# Pairing a minibinder with a strand of an Ochrophyta peptidylprolyl isomerase

An exposed β-strand poses a double chemical problem. Its backbone amides and carbonyls need hydrogen-bond partners in the right register, while its side chains, here a mixture of greasy and polar groups, need compatible neighbours on both faces of the sheet. The target was a peptidylprolyl isomerase from Ochrophyta, or possibly one domain of it, and the binder was an 84-residue miniprotein. All structures and effects were computed by comparing predicted complexes, and none was measured.

Target sequence: MRLRAHSQFFISVLPQSKILILSKHTRTGSKPSPGSNVKAHYTGWLDSFNSDKKFDSSYDRSKPFTFRVGTGQVIKGWDECVLDMKVGEKRQVVIPSNLGYGERGAGGIIPGGATLYFEMELLAIA

Starting binder: SREIREVMDELRRAIERYFRENFDAVDDVRVNVRLLGDRVRISIDLEGDSEEALTEAVQRLKEDKPEVMVDAAERLMEIRRRLQ

Predicted starting complex, target first:
Amino acid sequence: MRLRAHSQFFISVLPQSKILILSKHTRTGSKPSPGSNVKAHYTGWLDSFNSDKKFDSSYDRSKPFTFRVGTGQVIKGWDECVLDMKVGEKRQVVIPSNLGYGERGAGGIIPGGATLYFEMELLAIA
Amino acid sequence: SREIREVMDELRRAIERYFRENFDAVDDVRVNVRLLGDRVRISIDLEGDSEEALTEAVQRLKEDKPEVMVDAAERLMEIRRRLQ
């Protein structure tokens, strides 16, 4: 099965000035329902966006991450963020540790109490 | 008015035909035209190979057929003014 893109574009025409305005939405008003499978790309950092402390990225694996949103398969900050995203949206989100990996951290890579900086792109609702 | 709807339908069909005739990468197109105050808003929903291909197709529309959209918008505003 081949993944297909869905995109919505808006062209606004102002006839007095003959100006065309293009804005792009991949899907208007479409957010995933809890329990839906979604595909996303992401990059995560420990101290700020685009810093030298990247701890993970789906782009480095050249493979989007698929998960069931709103079910606790991912950290709470991700469930909250992705449930509010529209397909095609790219968003930067700061996730406090209580919505991330808490005081425990993860796998020696995420220290306890860490605030997480994610850039996320919602690619599809499957 | 029927006259306004006919111009909007004409524009819609012209844009849909443009995508269907010029881009193998576009599998499906749906266009809606609306009058919003002092402007015409054209919604273009595309399905196809990739976001890059769909974005390129819309950029090509803007470059190739700006007059089709502008002329229709001017006609719509003229009809509205006359009917008021």

In the starting model, the binder's second strand paired with the target backbone from A5 to V13. Its second helix lay over target F9, I11, L20 and L22, and acidic binder residues formed salt bridges with target R4, K18 and K24. Each design was made from the running best and compared with it.

## 1. M77->R

M77->R was predicted to destabilize the complex. The methionine, in the binder's second helix, had rested against target P15. The variant could not be placed reliably, so its contacts are unknown, but a charged guanidinium group is plausibly a poorer partner for a nonpolar proline ring. The starting design remained the running best.

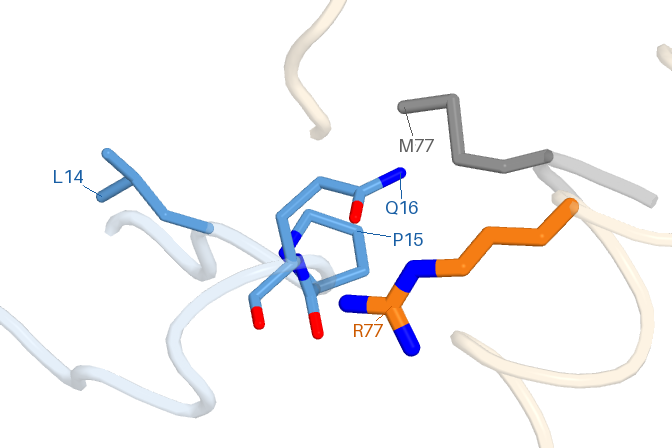
M77->R near target L14, P15 and Q16, overlaid on the earlier pose, with the old side chain gray, the new one orange and target residues blue. Here and below, any dashes link polar atoms that lie close in one sampled model; some don't hold up in repeat predictions, and the text doesn't count them.

## 2. Q59->K

The prediction for Q59->K was a less stable complex, and the glutamine stayed. It sat in the same binder helix and only grazed target L22. With no dependable model of the lysine variant, that faint contact does not explain the loss.

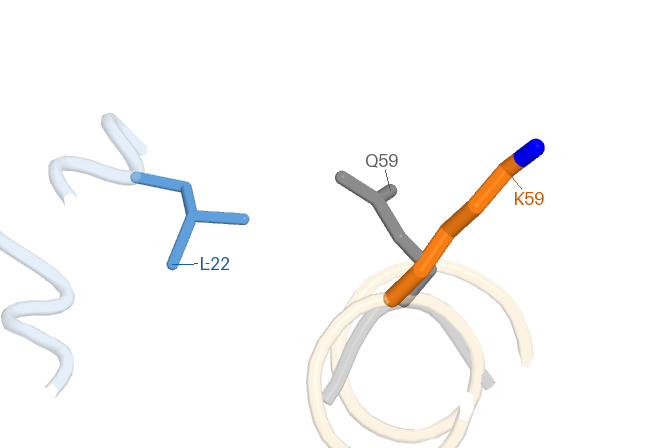
Q59->K beside target L22, overlaid on the earlier pose.

## 3. D27->Q/V40->A/A73->P

Together, D27->Q/V40->A/A73->P were predicted to destabilize the complex and were dropped. Binder D27 had formed a salt bridge with target R4, V40 had paired with the backbone of target V13, and A73 had touched target V13 and P15. The new arrangement was uncertain. Losing a charge or putting proline into a helix could each do harm, but no replacement was tested alone.

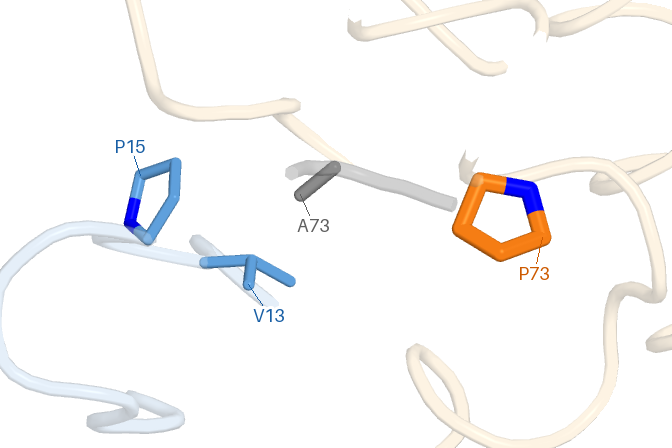
A73->P with target V13 and P15, overlaid on the earlier pose.

## 4. R41->L

R41->L left predicted stability about the same and was not kept. The arginine, on the binder's pairing strand, had lain against target F10. Leucine might substitute for its aliphatic stem, though the variant's placement was too doubtful to show this.

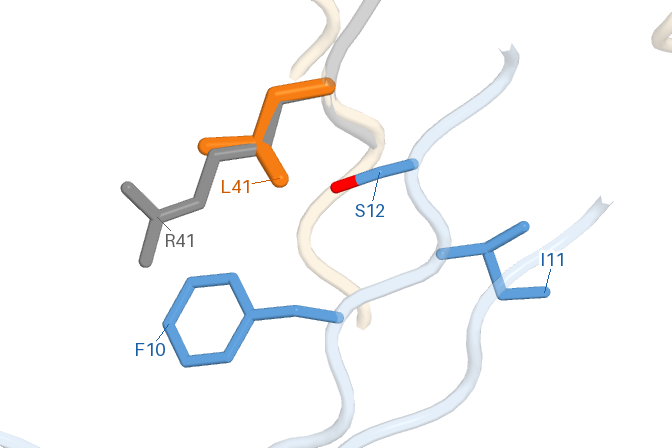
R41->L with target F10, I11 and S12, overlaid on the earlier pose.

## 5. S43->Q

No appreciable change in stability was predicted for S43->Q, so serine remained. Also on the pairing strand, it had contacted target F10. The longer glutamine reached both F10 and Q8 of the target, while binder D45 stopped packing against Q8. One contact seems to have been traded for another.

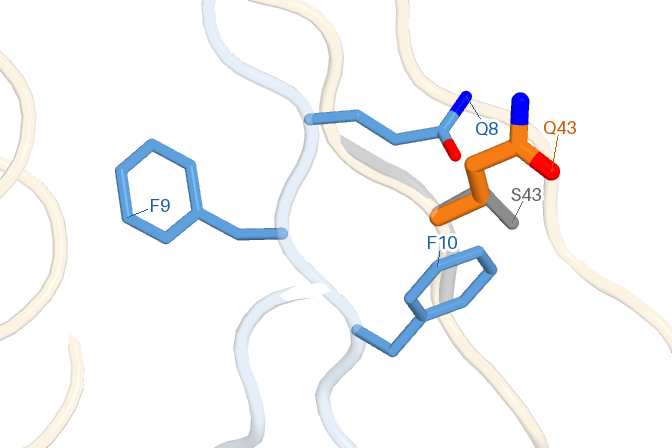
S43->Q with target Q8, F9 and F10, the old binder overlaid on the new pose.

## 6. S43->W/D45->T/S50->V

The combination S43->W/D45->T/S50->V was predicted to destabilize the complex and was set aside. Binder S43 had touched target F10, D45 had hydrogen-bonded to target Q8, and the loop residue S50 had brushed target A5. No trustworthy arrangement emerged. Crowding by tryptophan and loss of the aspartate's hydrogen bond are both possible causes.

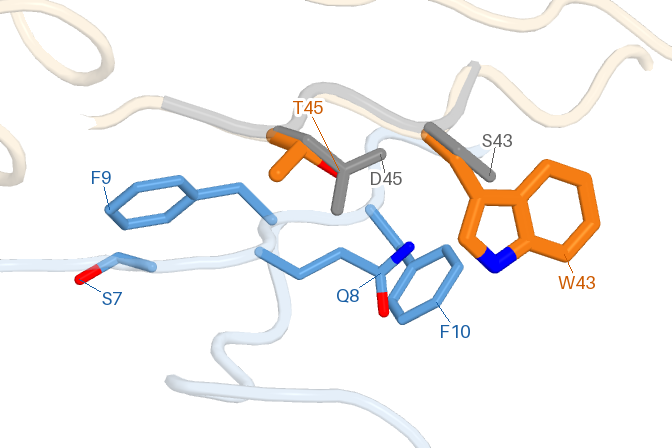
S43->W and D45->T with target S7, Q8, F9 and F10, overlaid on the earlier pose.

## 7. R41->E/D49->E/V70->A

With R41->E/D49->E/V70->A, predicted stability hardly moved, and the running best stood. Binder E41 still lay against target F10, suggesting that this contact did not require a positive charge. In the binder's loop, E49 lost the salt bridge to target R4 and only skimmed target L3 and A5. In its helix, A70 kept target K18 but no longer reached L20. These losses were either cheap or offset within the set.

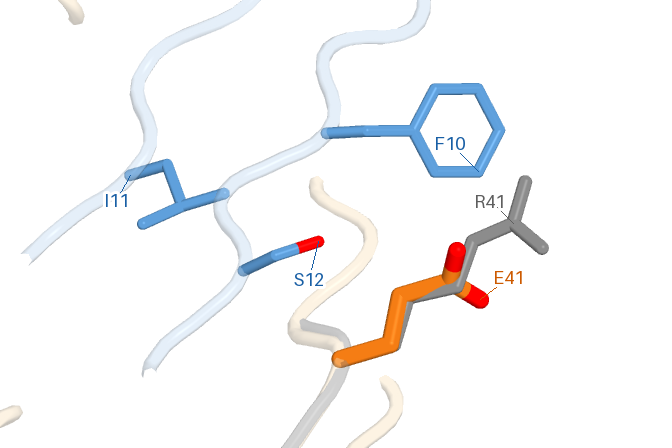
R41->E with target F10, I11 and S12, the old binder overlaid on the new pose.

## 8. E47->D

E47->D was essentially neutral for predicted stability and was not adopted. The glutamate, near the end of the binder's pairing strand, had touched and hydrogen-bonded to target H6. Aspartate keeps the charge with less reach, but the model was too uncertain to say whether the bond survived.

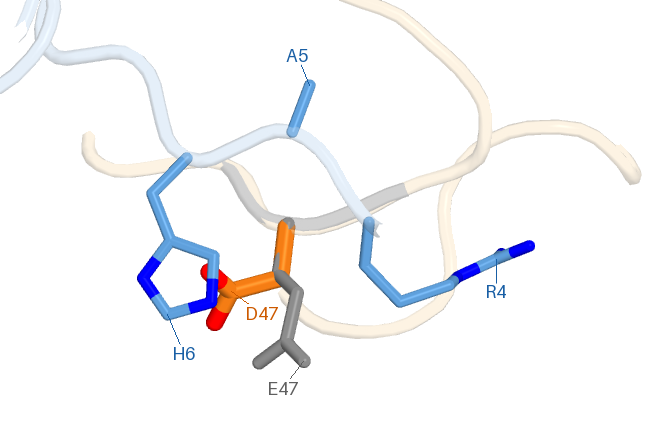
E47->D with target R4, A5 and H6, overlaid on the earlier pose.

## 9. K62->L

K62->L was predicted to stabilize the complex greatly, and this design became the running best. The lysine, in the binder's second helix, had leaned on target L22. Leucine nestled against target I11 and V94. Nearby, binder V58 gained contact with target I11, and binder E63 hydrogen-bonded to the backbone of target F49.

Burying a lysine's charge costs hydration, whereas burying leucine is favourable, so the replacement probably let the helix settle into this hydrophobic patch. The gain came even though binder R39 now approached the similarly charged target R91.

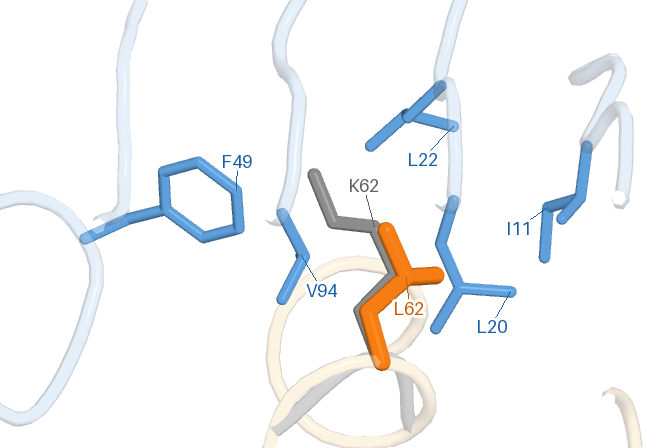
K62->L with target I11, L20, L22, F49 and V94, the old binder overlaid on the new pose.

## 10. M77->F

Predicted stability was about equal after M77->F, and the running best kept its methionine. Phenylalanine took over the contact with target P15, while binder A73 lost its own. Given the earlier result with arginine, this position appeared to prefer a nonpolar side chain, with no clear reward for an aromatic ring.

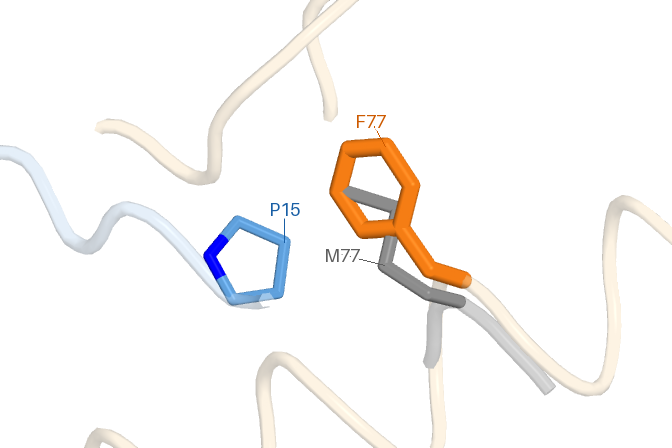
M77->F against target P15.

## 11. D71->E

D71->E made no real difference to predicted stability and was left behind. Neither acid at this position in the binder's helix made a persistent contact with the target. The hydrogen bond from binder E47 to target H6 disappeared without evident cost.

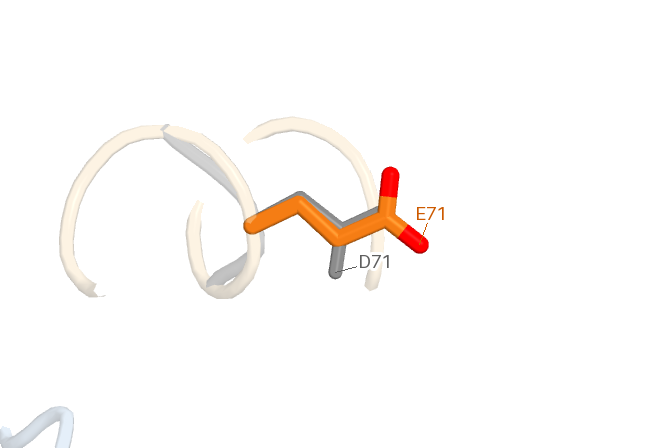
D71->E, with no target residue close enough to be drawn.

## 12. V40->W/I44->L/V70->T

V40->W/I44->L/V70->T was predicted to destabilize the complex severely and was discarded. Binder W40 lost the backbone hydrogen bond to target V13 and made only glancing contact with target I11, S12 and V13. L44 preserved both the pairing with target F9 and the contact with I11, while T70 exchanged target K18 for V13 and kept L20.

Binder R39, V58 and A73 also lost contact with target L14, I11 and P15, respectively. The bulky tryptophan may have pried this end of the interface apart, but its effect was not isolated.

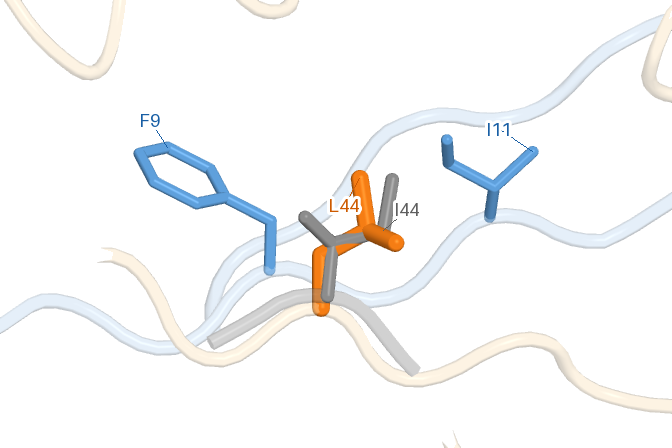
I44->L with target F9 and I11.

## 13. S43->A/P66->G/M77->F

S43->A/P66->G/M77->F was predicted to stabilize the complex, and all three replacements entered the running best. The direct contacts were little altered: binder A43 still met target F10, G66 grazed target L20 as proline had, and F77 covered target P15. Binder E51 gained a hydrogen bond to target S7, and binder A73 lost target P15.

M77->F alone had been neutral, which points to the other replacements or to the combination. Alanine removes a hydroxyl beside an aromatic ring, and replacing proline may relieve strain in the helix, but the contacts do not settle the cause.

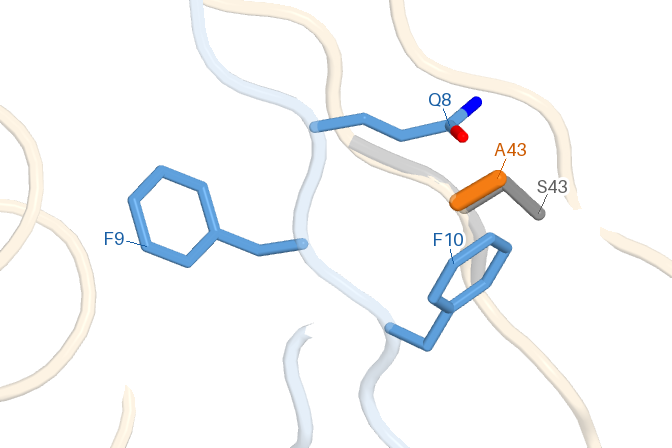
S43->A with target Q8, F9 and F10.

## 14. R30->K

The complex was predicted to be about as stable with R30->K, and arginine was retained. This position on the binder's first strand had no lasting target contact with either side chain, so an exchange that preserved the charge had little to disturb.

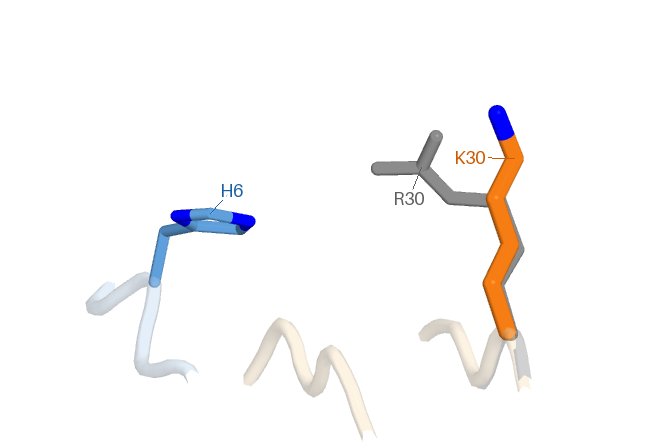
R30->K near target H6.

## 15. L46->Y/L54->R/E74->Y

L46->Y/L54->R/E74->Y had little net effect on predicted stability and was not carried forward. Binder Y46 kept the backbone pairing with target S7 but lost leucine's contact with F9. In the helix, R54 retained target A5 and F9, reached H6 and hydrogen-bonded to S7. Y74 gave up the salt bridge with target K18 and only brushed P15.

Binder D27 and D49 lost their salt bridges, while D28 picked up target R4 and D45 engaged target H6. Gains and losses may have cancelled.

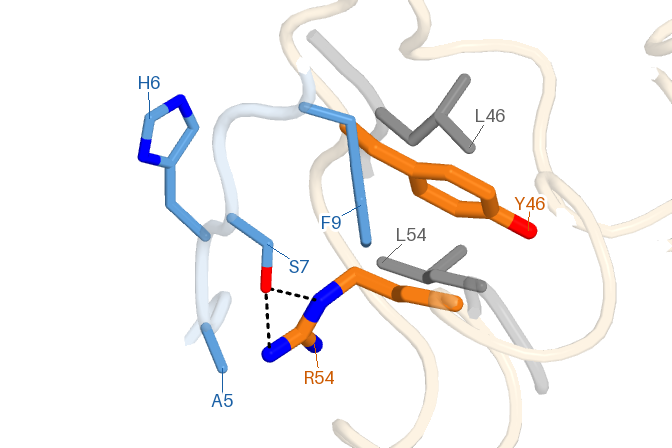
L46->Y and L54->R with target A5, H6, S7 and F9.

## 16. R39->Y

A large destabilization of the complex was predicted for R39->Y, so arginine stayed. From the loop before the binder's pairing strand, it had contacted target L14 and formed a salt bridge with target D84, despite lying near target R91. Tyrosine touched target S12 and L14 but could not replace the ion pair. Hydrogen bonds from binder R41 to target S12 and binder E51 to target S7 also vanished. The salt bridge probably outweighed the nearby repulsion and helped anchor the strand.

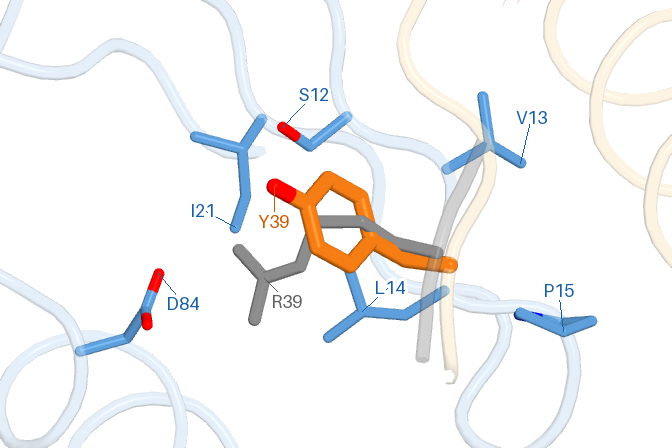
R39->Y with target S12, V13, L14, P15, I21 and D84.

## The resulting binder

The best was design 13, carrying S43->A/K62->L/P66->G/M77->F. It had a confidently modelled interface and was predicted to form a far more stable complex than the starting binder.

Final binder: SREIREVMDELRRAIERYFRENFDAVDDVRVNVRLLGDRVRIAIDLEGDSEEALTEAVQRLLEDKGEVMVDAAERLFEIRRRLQ

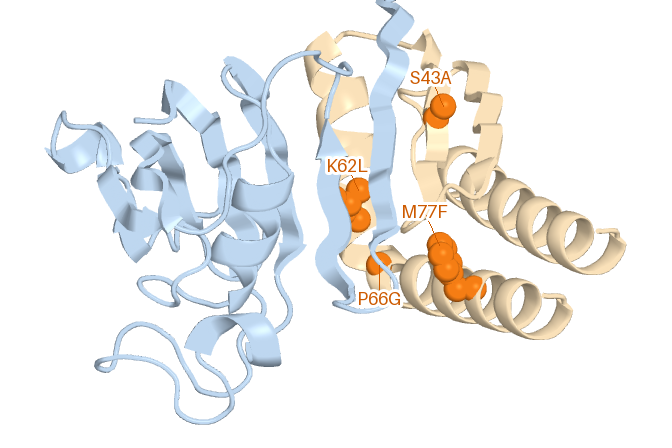
The final complex, with the target pale blue, the binder pale orange and side chains that differ from the start as orange spheres.

## What this target wants

The predictions favor a binder strand that pairs through positions 40, 42, 44, 46 and 48 with target V13, I11, F9, S7 and A5, backed by a helix covering the adjacent hydrophobic surface. The clearest preference was for leucine over lysine at binder position 62, which in the final model met target I11, L22, F49 and V94. Binder V58, M69 and V70 extended that nonpolar face, and either methionine or phenylalanine at 77 suited target P15.

At the rim, the predictions favor arginine at binder position 39, within reach of target D84, and glutamine over lysine at 59, where it ultimately touched target F49 and hydrogen-bonded to Q92. Alanine at 43 and glycine at 66 were supported only as part of a combination. Binder positions 30, 41, 47 and 71 tolerated the replacements tried, and the salt bridges to target R2, R4 and K18 could be lost in some combinations.

The models argue against a positive charge at binder positions 59, 62 or 77, and against tyrosine at 39. Tryptophan at 40 or 43 and proline at 73 also deserve caution, although each appeared only alongside other replacements.